The starting design is a nanobody modelled against a DUF960 domain-containing protein from Butyricicoccus pullicaecorum. Its structure, those of its variants and all binding outcomes are computational estimates, and none has been measured.

Target sequence: MKPRYITCGIQTTIPPWLQTLLWYMRDSMEVSERDYLQIFHLSCDGDRQRIEHTQEQPEYKHIVTIPGEQPVEVKVYIIEDPDHITMLLADEY

Starting nanobody: QVQLQESGGGLVQPGGSLRLSCAASGSISGIDDVGWYRQAPGKQREPVAISRKRGLIYYAEPVKGRFTISRDNAQNKVYLQMNSLKPEDTAVYYCWLRPGPGAPDSWGQGTQVTVSS

Predicted structure:
Amino acid sequence: MKPRYITCGIQTTIPPWLQTLLWYMRDSMEVSERDYLQIFHLSCDGDRQRIEHTQEQPEYKHIVTIPGEQPVEVKVYIIEDPDHITMLLADEY
Amino acid sequence: QVQLQESGGGLVQPGGSLRLSCAASGSISGIDDVGWYRQAPGKQREPVAISRKRGLIYYAEPVKGRFTISRDNAQNKVYLQMNSLKPEDTAVYYCWLRPGPGAPDSWGQGTQVTVSS
């Protein structure tokens, strides 16, 4: 299992429970092939956290809306490199 | 299929310099990330330097300040300037190219760098 890292931006912006959920969503994908770039659009749906998880090739889209304290509005990436995997804010890429 | 050809490896004394080159050819759909990895005998392959699509550059801690990655997207080439070489830098160096989503990563065959007196 490759080592996993988060950036300072993730550490300061994404609460730990949400980080855990994003890792789980990536790990539980039911697709023929997992691409190197996983895209998570985090948005507010009232007082709930909406998470839209996509990858470009092959196309995949999964939306989860859950109760959350102070929903976060940001785009997050998980990028797989040959030797490790990193979670980062999209604007850090 | 992208094909990668490394050159510039060889035997050099400690404190010396080498410049590795990597030429990419074939059906290139894009160039998102490029980089250099290395593998010493008995060790796992490790990253050395990665140049990201948007210009962010990563260097492994042991090579910071000594190695410089550069890329020429117009000519599909990647370079690694290696200065102040140490015996610990002895390894096979591999060029790595990530075209983008939906296309597989590509690896070169590797070029040997040996730093010894």

Residues are numbered sequentially along each chain, not by an antibody scheme. The nanobody sits on an acidic surface, using its three binding loops (CDRs) and part of its framework. In CDR1, Asp32 and Asp33 hydrogen-bond to the target's Tyr36 and Tyr93, respectively, and Asp33 lies near the like charge of target Asp81. In CDR2, Arg52 forms a salt bridge with Asp81 and joins Arg54 against Tyr93. In CDR3, Trp96, Arg98 and Pro101 reach the target's Glu80 to Pro82, Tyr36 and Glu56. Framework residues Tyr37, Pro47 and Trp107 gather around target Pro82 and Asp83.

Each design below mutates the running best, initially this nanobody, and is compared with it.

## Design 1: position 101

Mutating proline 101 to leucine is expected to hurt binding severely. In CDR3, the proline rests against the target's Tyr36 and Glu56, whereas the variant cannot be placed reliably. Leucine is also nonpolar, but it lacks the ring that restrains the backbone, so the loop may lose a shape it needs.

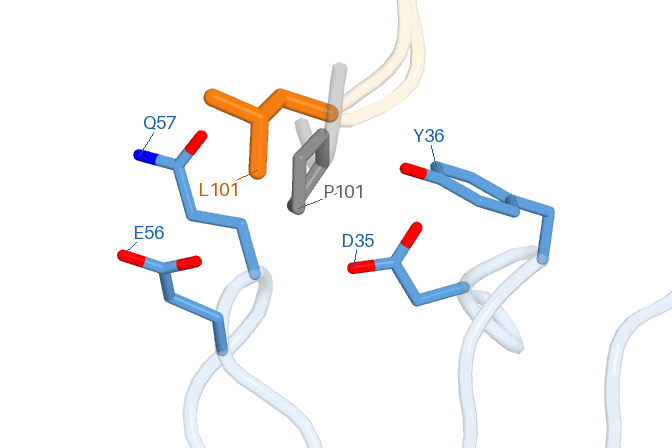
Proline 101 to leucine near target Tyr36 and Glu56, with the old side chain gray, the new one orange and target residues blue. The close-ups each come from a single predicted structure, whose polar contacts are dashed; the discussion ignores those that don't recur across predictions.

## Design 2: position 102

With glycine 102 changed to leucine, predicted affinity decreases sharply. This CDR3 glycine only grazes the target's Asp35 and Gln57, and the mutant has no dependable binding mode. A side chain here may crowd the target or disfavor a turn that glycine makes easily.

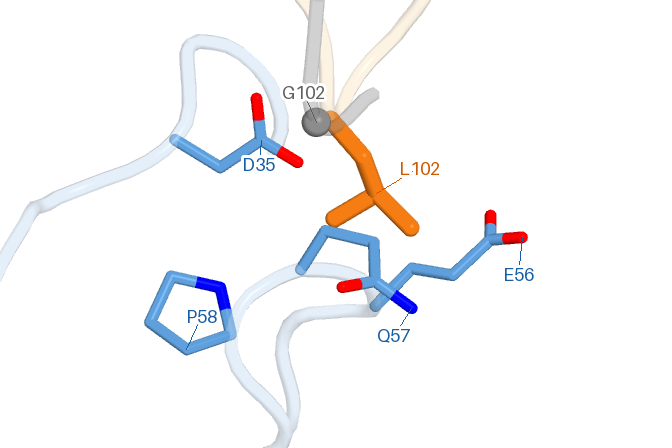
Glycine 102 to leucine, laid onto the earlier pose near target Asp35 and Gln57.

## Design 3: position 98

Changing arginine 98 to lysine gives a nanobody predicted to bind worse. The arginine lies against target Tyr36, hydrogen-bonds to the backbone of Glu80 and forms a salt bridge with Asp81. The lysine variant docks differently, pairing instead with target Glu33. Positive charge alone seems insufficient, perhaps because arginine's broad, flat guanidinium group can serve several partners at once.

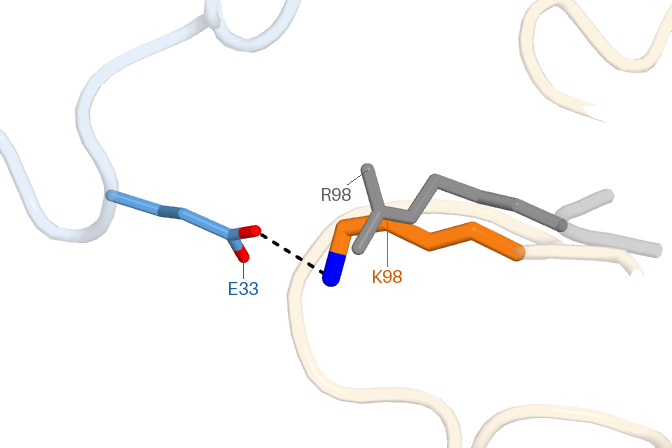
Arginine 98 to lysine beside target Glu33, with the old binder laid onto the new pose.

## Design 4: position 96

The mutation of tryptophan 96 to leucine causes a large decrease in predicted affinity. The tryptophan, at the base of CDR3, lies against target Pro82, and without it no convincing complex emerges. Aromatic faces pair well with proline rings, and the smaller leucine probably cannot supply the same surface.

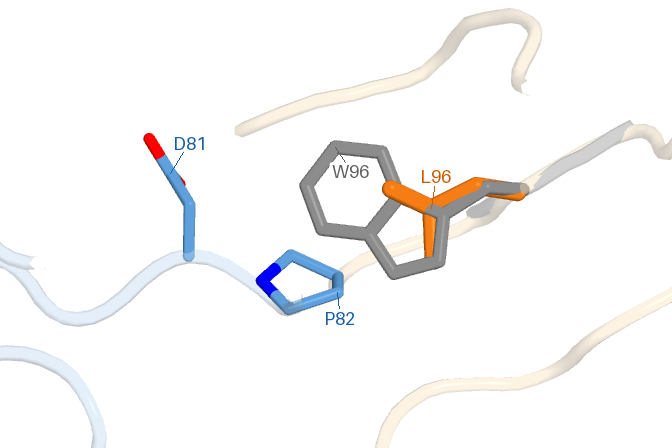
Tryptophan 96 to leucine, laid onto the earlier pose near target Asp81 and Pro82.

## Design 5: position 98

Replacing arginine 98 with phenylalanine is expected to hurt greatly. The model no longer settles on a placement. An aromatic ring could in principle lie against target Tyr36, but it cannot reproduce the hydrogen bond to Glu80 or the salt bridge with Asp81, suggesting that packing alone is inadequate.

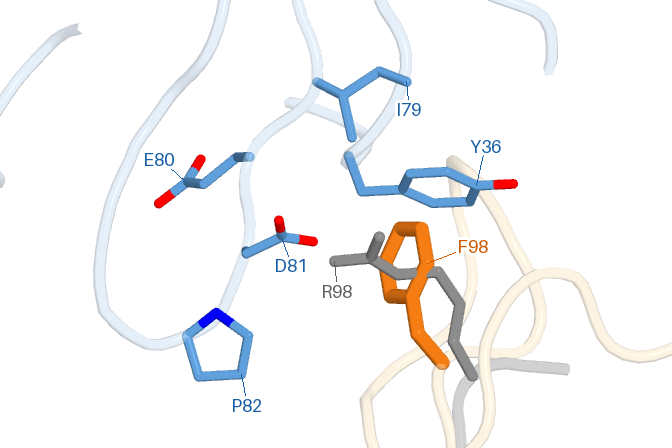
Arginine 98 to phenylalanine, laid onto the earlier pose near target Tyr36, Glu80 and Asp81.

## Design 6: position 98

A design that takes arginine 98 to asparagine is predicted to bind much worse. Its position on the target is uncertain. Asparagine can donate hydrogen bonds, but it is short and neutral. Taken together, the substitutions here suggest that the site beside target Glu80 and Asp81 needs arginine's combination of reach, charge and shape.

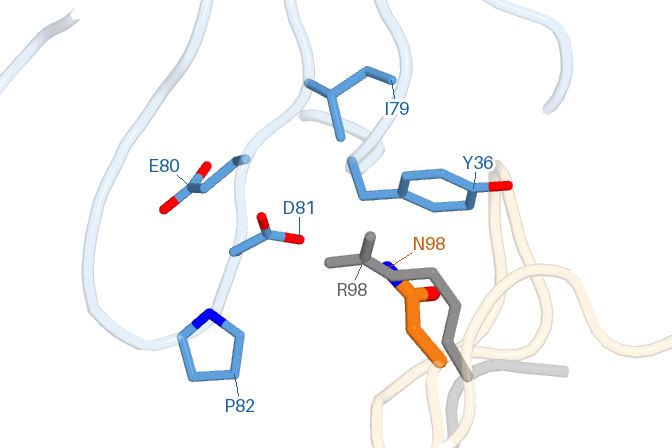
Arginine 98 to asparagine, laid onto the earlier pose near target Tyr36, Glu80 and Asp81.

## Design 7: positions 52, 54 and 56

Three CDR2 mutations come together: arginine 52 to tyrosine, arginine 54 to lysine and leucine 56 to arginine. Predicted affinity increases, and this design becomes the running best.

Tyr52 trades the salt bridge with target Asp81 for a hydrogen bond and close packing, while staying against Tyr93. Lys54 also keeps contact with Tyr93. Where Leu56 only brushed target Glu92, Arg56 lies against both Glu92 and Tyr93. The binder's backbone at positions 54 to 56 now hydrogen-bonds to that of Tyr93, and binder Asp33 packs against this tyrosine and is no longer close to Asp81. A snugger fit and less charge repulsion could explain the gain, but no single mutation can be credited.

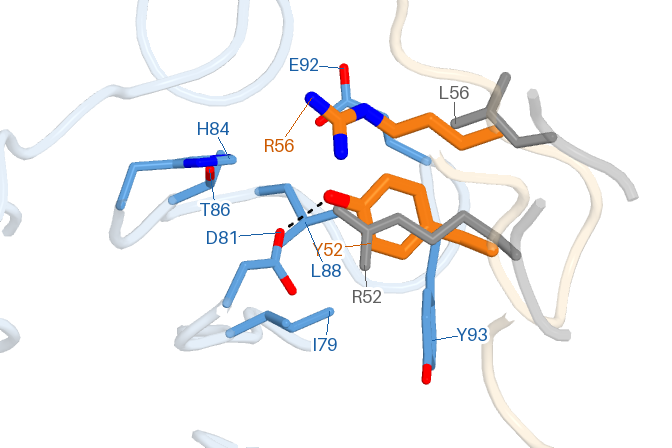
Arginine 52 to tyrosine and leucine 56 to arginine, with target Asp81, Glu92 and Tyr93.

## Design 8: position 52

Predicted affinity falls steeply on mutating tyrosine 52 to isoleucine. The tyrosine bridged target Asp81 and Tyr93, whereas the isoleucine meets target Val64 in a different binding mode. With neither a hydrogen-bond donor nor an aromatic ring, it seems unable to hold the original site.

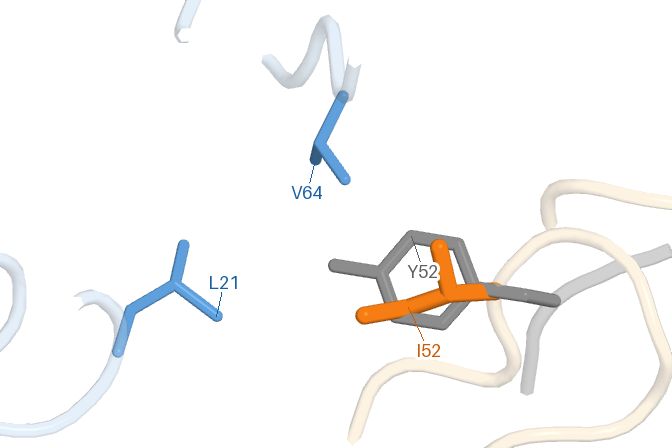
Tyrosine 52 to isoleucine near target Leu21 and Val64, with the old binder laid onto the new pose.

## Design 9: position 100

Changing glycine 100 to aspartate is expected to hurt substantially. The CDR3 glycine makes only glancing contact with target Tyr36, yet its replacement leaves no credible docking. Aspartate may strain the loop or be repelled by the acidic surface, and this design cannot separate the two.

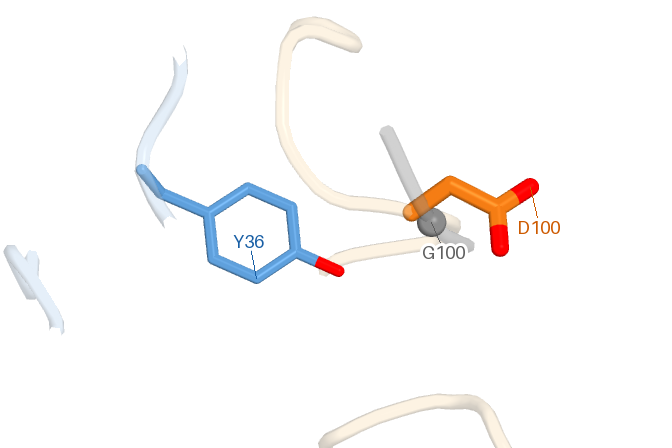
Glycine 100 to aspartate, laid onto the earlier pose beside target Tyr36.

## Design 10: positions 32, 33 and 50

Combining aspartate 32 to serine, aspartate 33 to serine and isoleucine 50 to valine gives a design predicted to bind worse. Ser32 preserves the hydrogen bond to target Tyr36, but Ser33 retains only a faint contact with Tyr93. In CDR2, Val50 loses isoleucine's light touch on target Asp81 and His84. Binder Tyr52 also lets go of Asp81, and binder Lys53 of Tyr93. The smaller side chains may loosen this part of the interface, although their individual effects are unresolved.

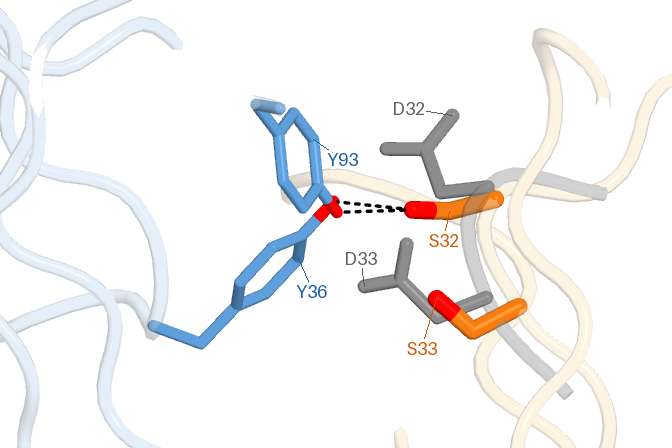
Aspartate 32 to serine and aspartate 33 to serine, with target Tyr36 and Tyr93.

## Design 11: position 52

When tyrosine 52 is mutated to tryptophan, the nanobody is predicted to bind far worse. No reliable arrangement replaces the tyrosine's contacts with target Asp81 and Tyr93. Tryptophan is aromatic and can donate a hydrogen bond, but it is bulkier and its donor points elsewhere. Since isoleucine also fares poorly, both size and donor placement probably matter.

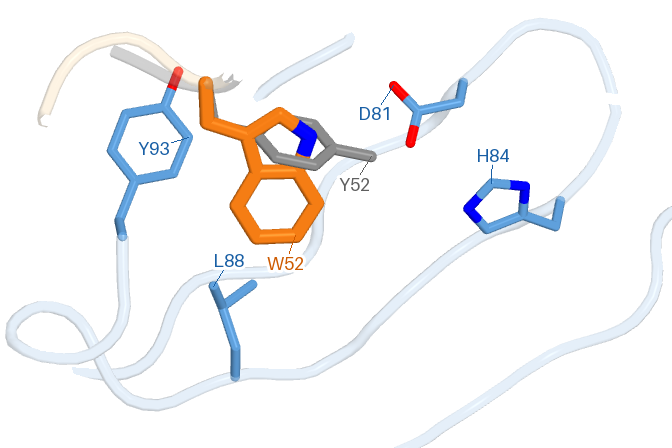
Tyrosine 52 to tryptophan among target Asp81, His84, Leu88 and Tyr93.

## Design 12: position 102

Mutating glycine 102 to threonine decreases predicted affinity. The glycine's marginal contacts with target Asp35 and Gln57 disappear, as does the backbone hydrogen bond between binder Gly55 and target Tyr93. As with leucine, the likely difficulty is fitting a side chain into this part of CDR3.

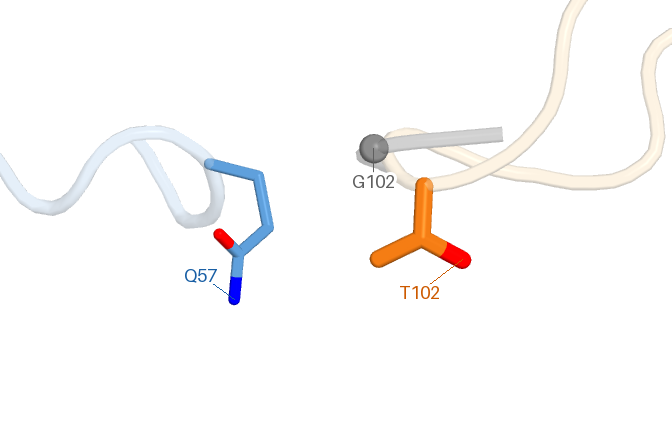
Glycine 102 to threonine near target Gln57.

## Design 13: position 56

The change of arginine 56 to proline is expected to hurt. Proline still touches target Tyr93 but loses Glu92, and the backbone hydrogen bonds from binder positions 54 to 56 vanish. Proline has no amide hydrogen to donate and may reshape the loop. It also removes a long, positive side chain from beside an acidic residue, so either effect could contribute.

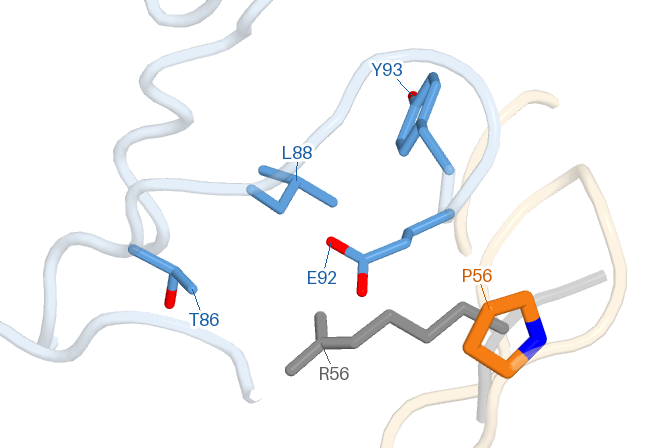
Arginine 56 to proline, with target Glu92 and Tyr93.

## Design 14: positions 55, 56 and 96

This design combines glycine 55 to leucine, arginine 56 to methionine and tryptophan 96 to leucine, and predicted affinity drops greatly. The original residues engaged target Tyr93, Glu92 and Pro82, but the variant has no trustworthy pose. Leu96 was very damaging alone in design 4 and could account for the result, leaving the CDR2 mutations unjudged.

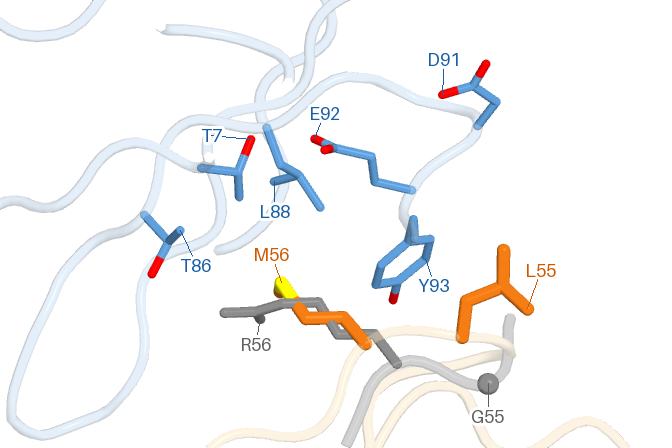
Glycine 55 to leucine and arginine 56 to methionine, near target Glu92 and Tyr93.

## Design 15: position 32

On its own, aspartate 32 to serine is expected to help, and it is carried into the new running best. The contacts do not explain this: position 32 loses its hydrogen bond to target Tyr36, and binder Lys54 and Gly55 lose their backbone bonds to Tyr93. Those bonds therefore appear dispensable. Removing a negative charge near an acidic target may be the benefit. The result also suggests that the loss in design 10 involves Ser33, Val50 or the combination of mutations.

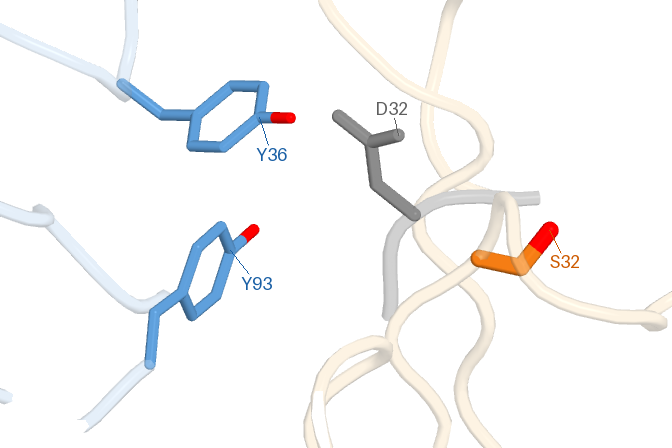
Aspartate 32 to serine, with target Tyr36 and Tyr93.

## Design 16: positions 33, 58 and 102

With aspartate 33 to asparagine, tyrosine 58 to arginine and glycine 102 to isoleucine together, the design is predicted to bind much worse. The complex becomes too uncertain to interpret. Beforehand, Asp33 held target Tyr93, Gly102 skimmed Asp35 and Gln57, and Tyr58 in CDR2 had no consistent partner. The earlier results at position 102 make isoleucine a suspect, but do not clear the other mutations.

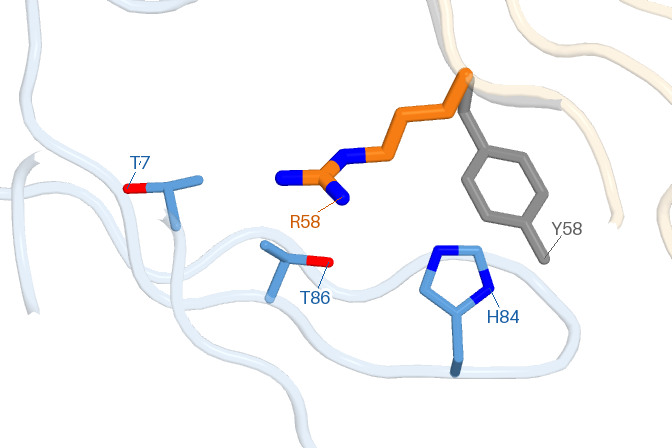
Tyrosine 58 to arginine, laid onto the earlier pose near target Thr7, His84 and Thr86.

## Design 17: position 58

Mutating tyrosine 58 to asparagine increases predicted affinity, making this design the running best. Neither residue keeps a stable contact with the target, so direct interactions do not account for the gain. An indirect effect on CDR2 is possible.

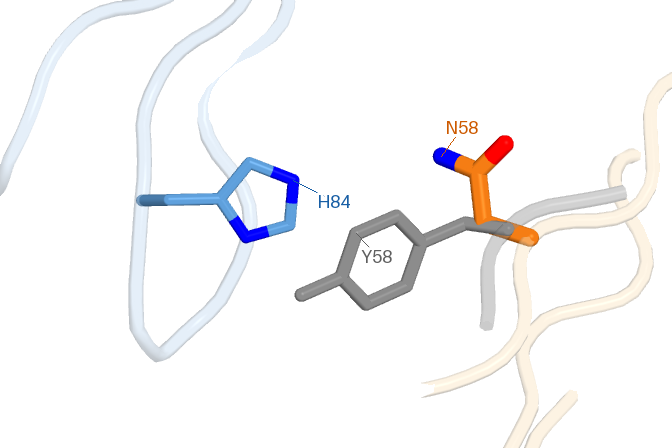
Tyrosine 58 to asparagine near target His84.

## What the target asks of a binder

Design 17 is the best overall. It carries Ser32, Tyr52, Lys54, Arg56 and Asn58, has a confidently modelled interface, and is predicted to bind far better than the starting nanobody.

Final nanobody: QVQLQESGGGLVQPGGSLRLSCAASGSISGISDVGWYRQAPGKQREPVAISYKKGRINYAEPVKGRFTISRDNAQNKVYLQMNSLKPEDTAVYYCWLRPGPGAPDSWGQGTQVTVSS

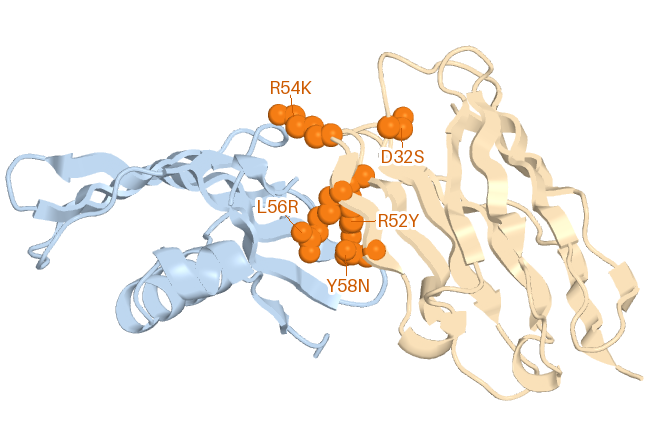
The final complex, with the target pale blue, the binder pale orange and side chains that differ from the start shown as orange spheres.

The predictions favor a binder that holds the target's Glu80 to Asp83 segment, with Tyr36 and Tyr93 as flanking supports. Target Asp81 is best served by arginine at binder position 98 and tyrosine at 52. Target Pro82 favors the broad aromatic face of Trp96, accompanied by framework Tyr37 and Trp107, while Tyr37 and Pro47 meet Asp83; these framework contacts were not tested by mutation. Around target Tyr93, the preferred arrangement uses Asp33, Tyr52, Lys53, Lys54 and Arg56, the last also reaching Glu92. Small, neutral polar residues are favored at binder positions 32 and 58, although neither contacts the target steadily.

The predictions also favor keeping Gly100, Pro101 and Gly102 in CDR3, where the proline meets target Tyr36 and Glu56 and the final Gly102 backbone hydrogen-bonds to Asp35. Changes to avoid include added bulk or negative charge at these glycines, proline at 56, and replacements for Tyr52, Trp96 or Arg98 that preserve only part of their chemistry.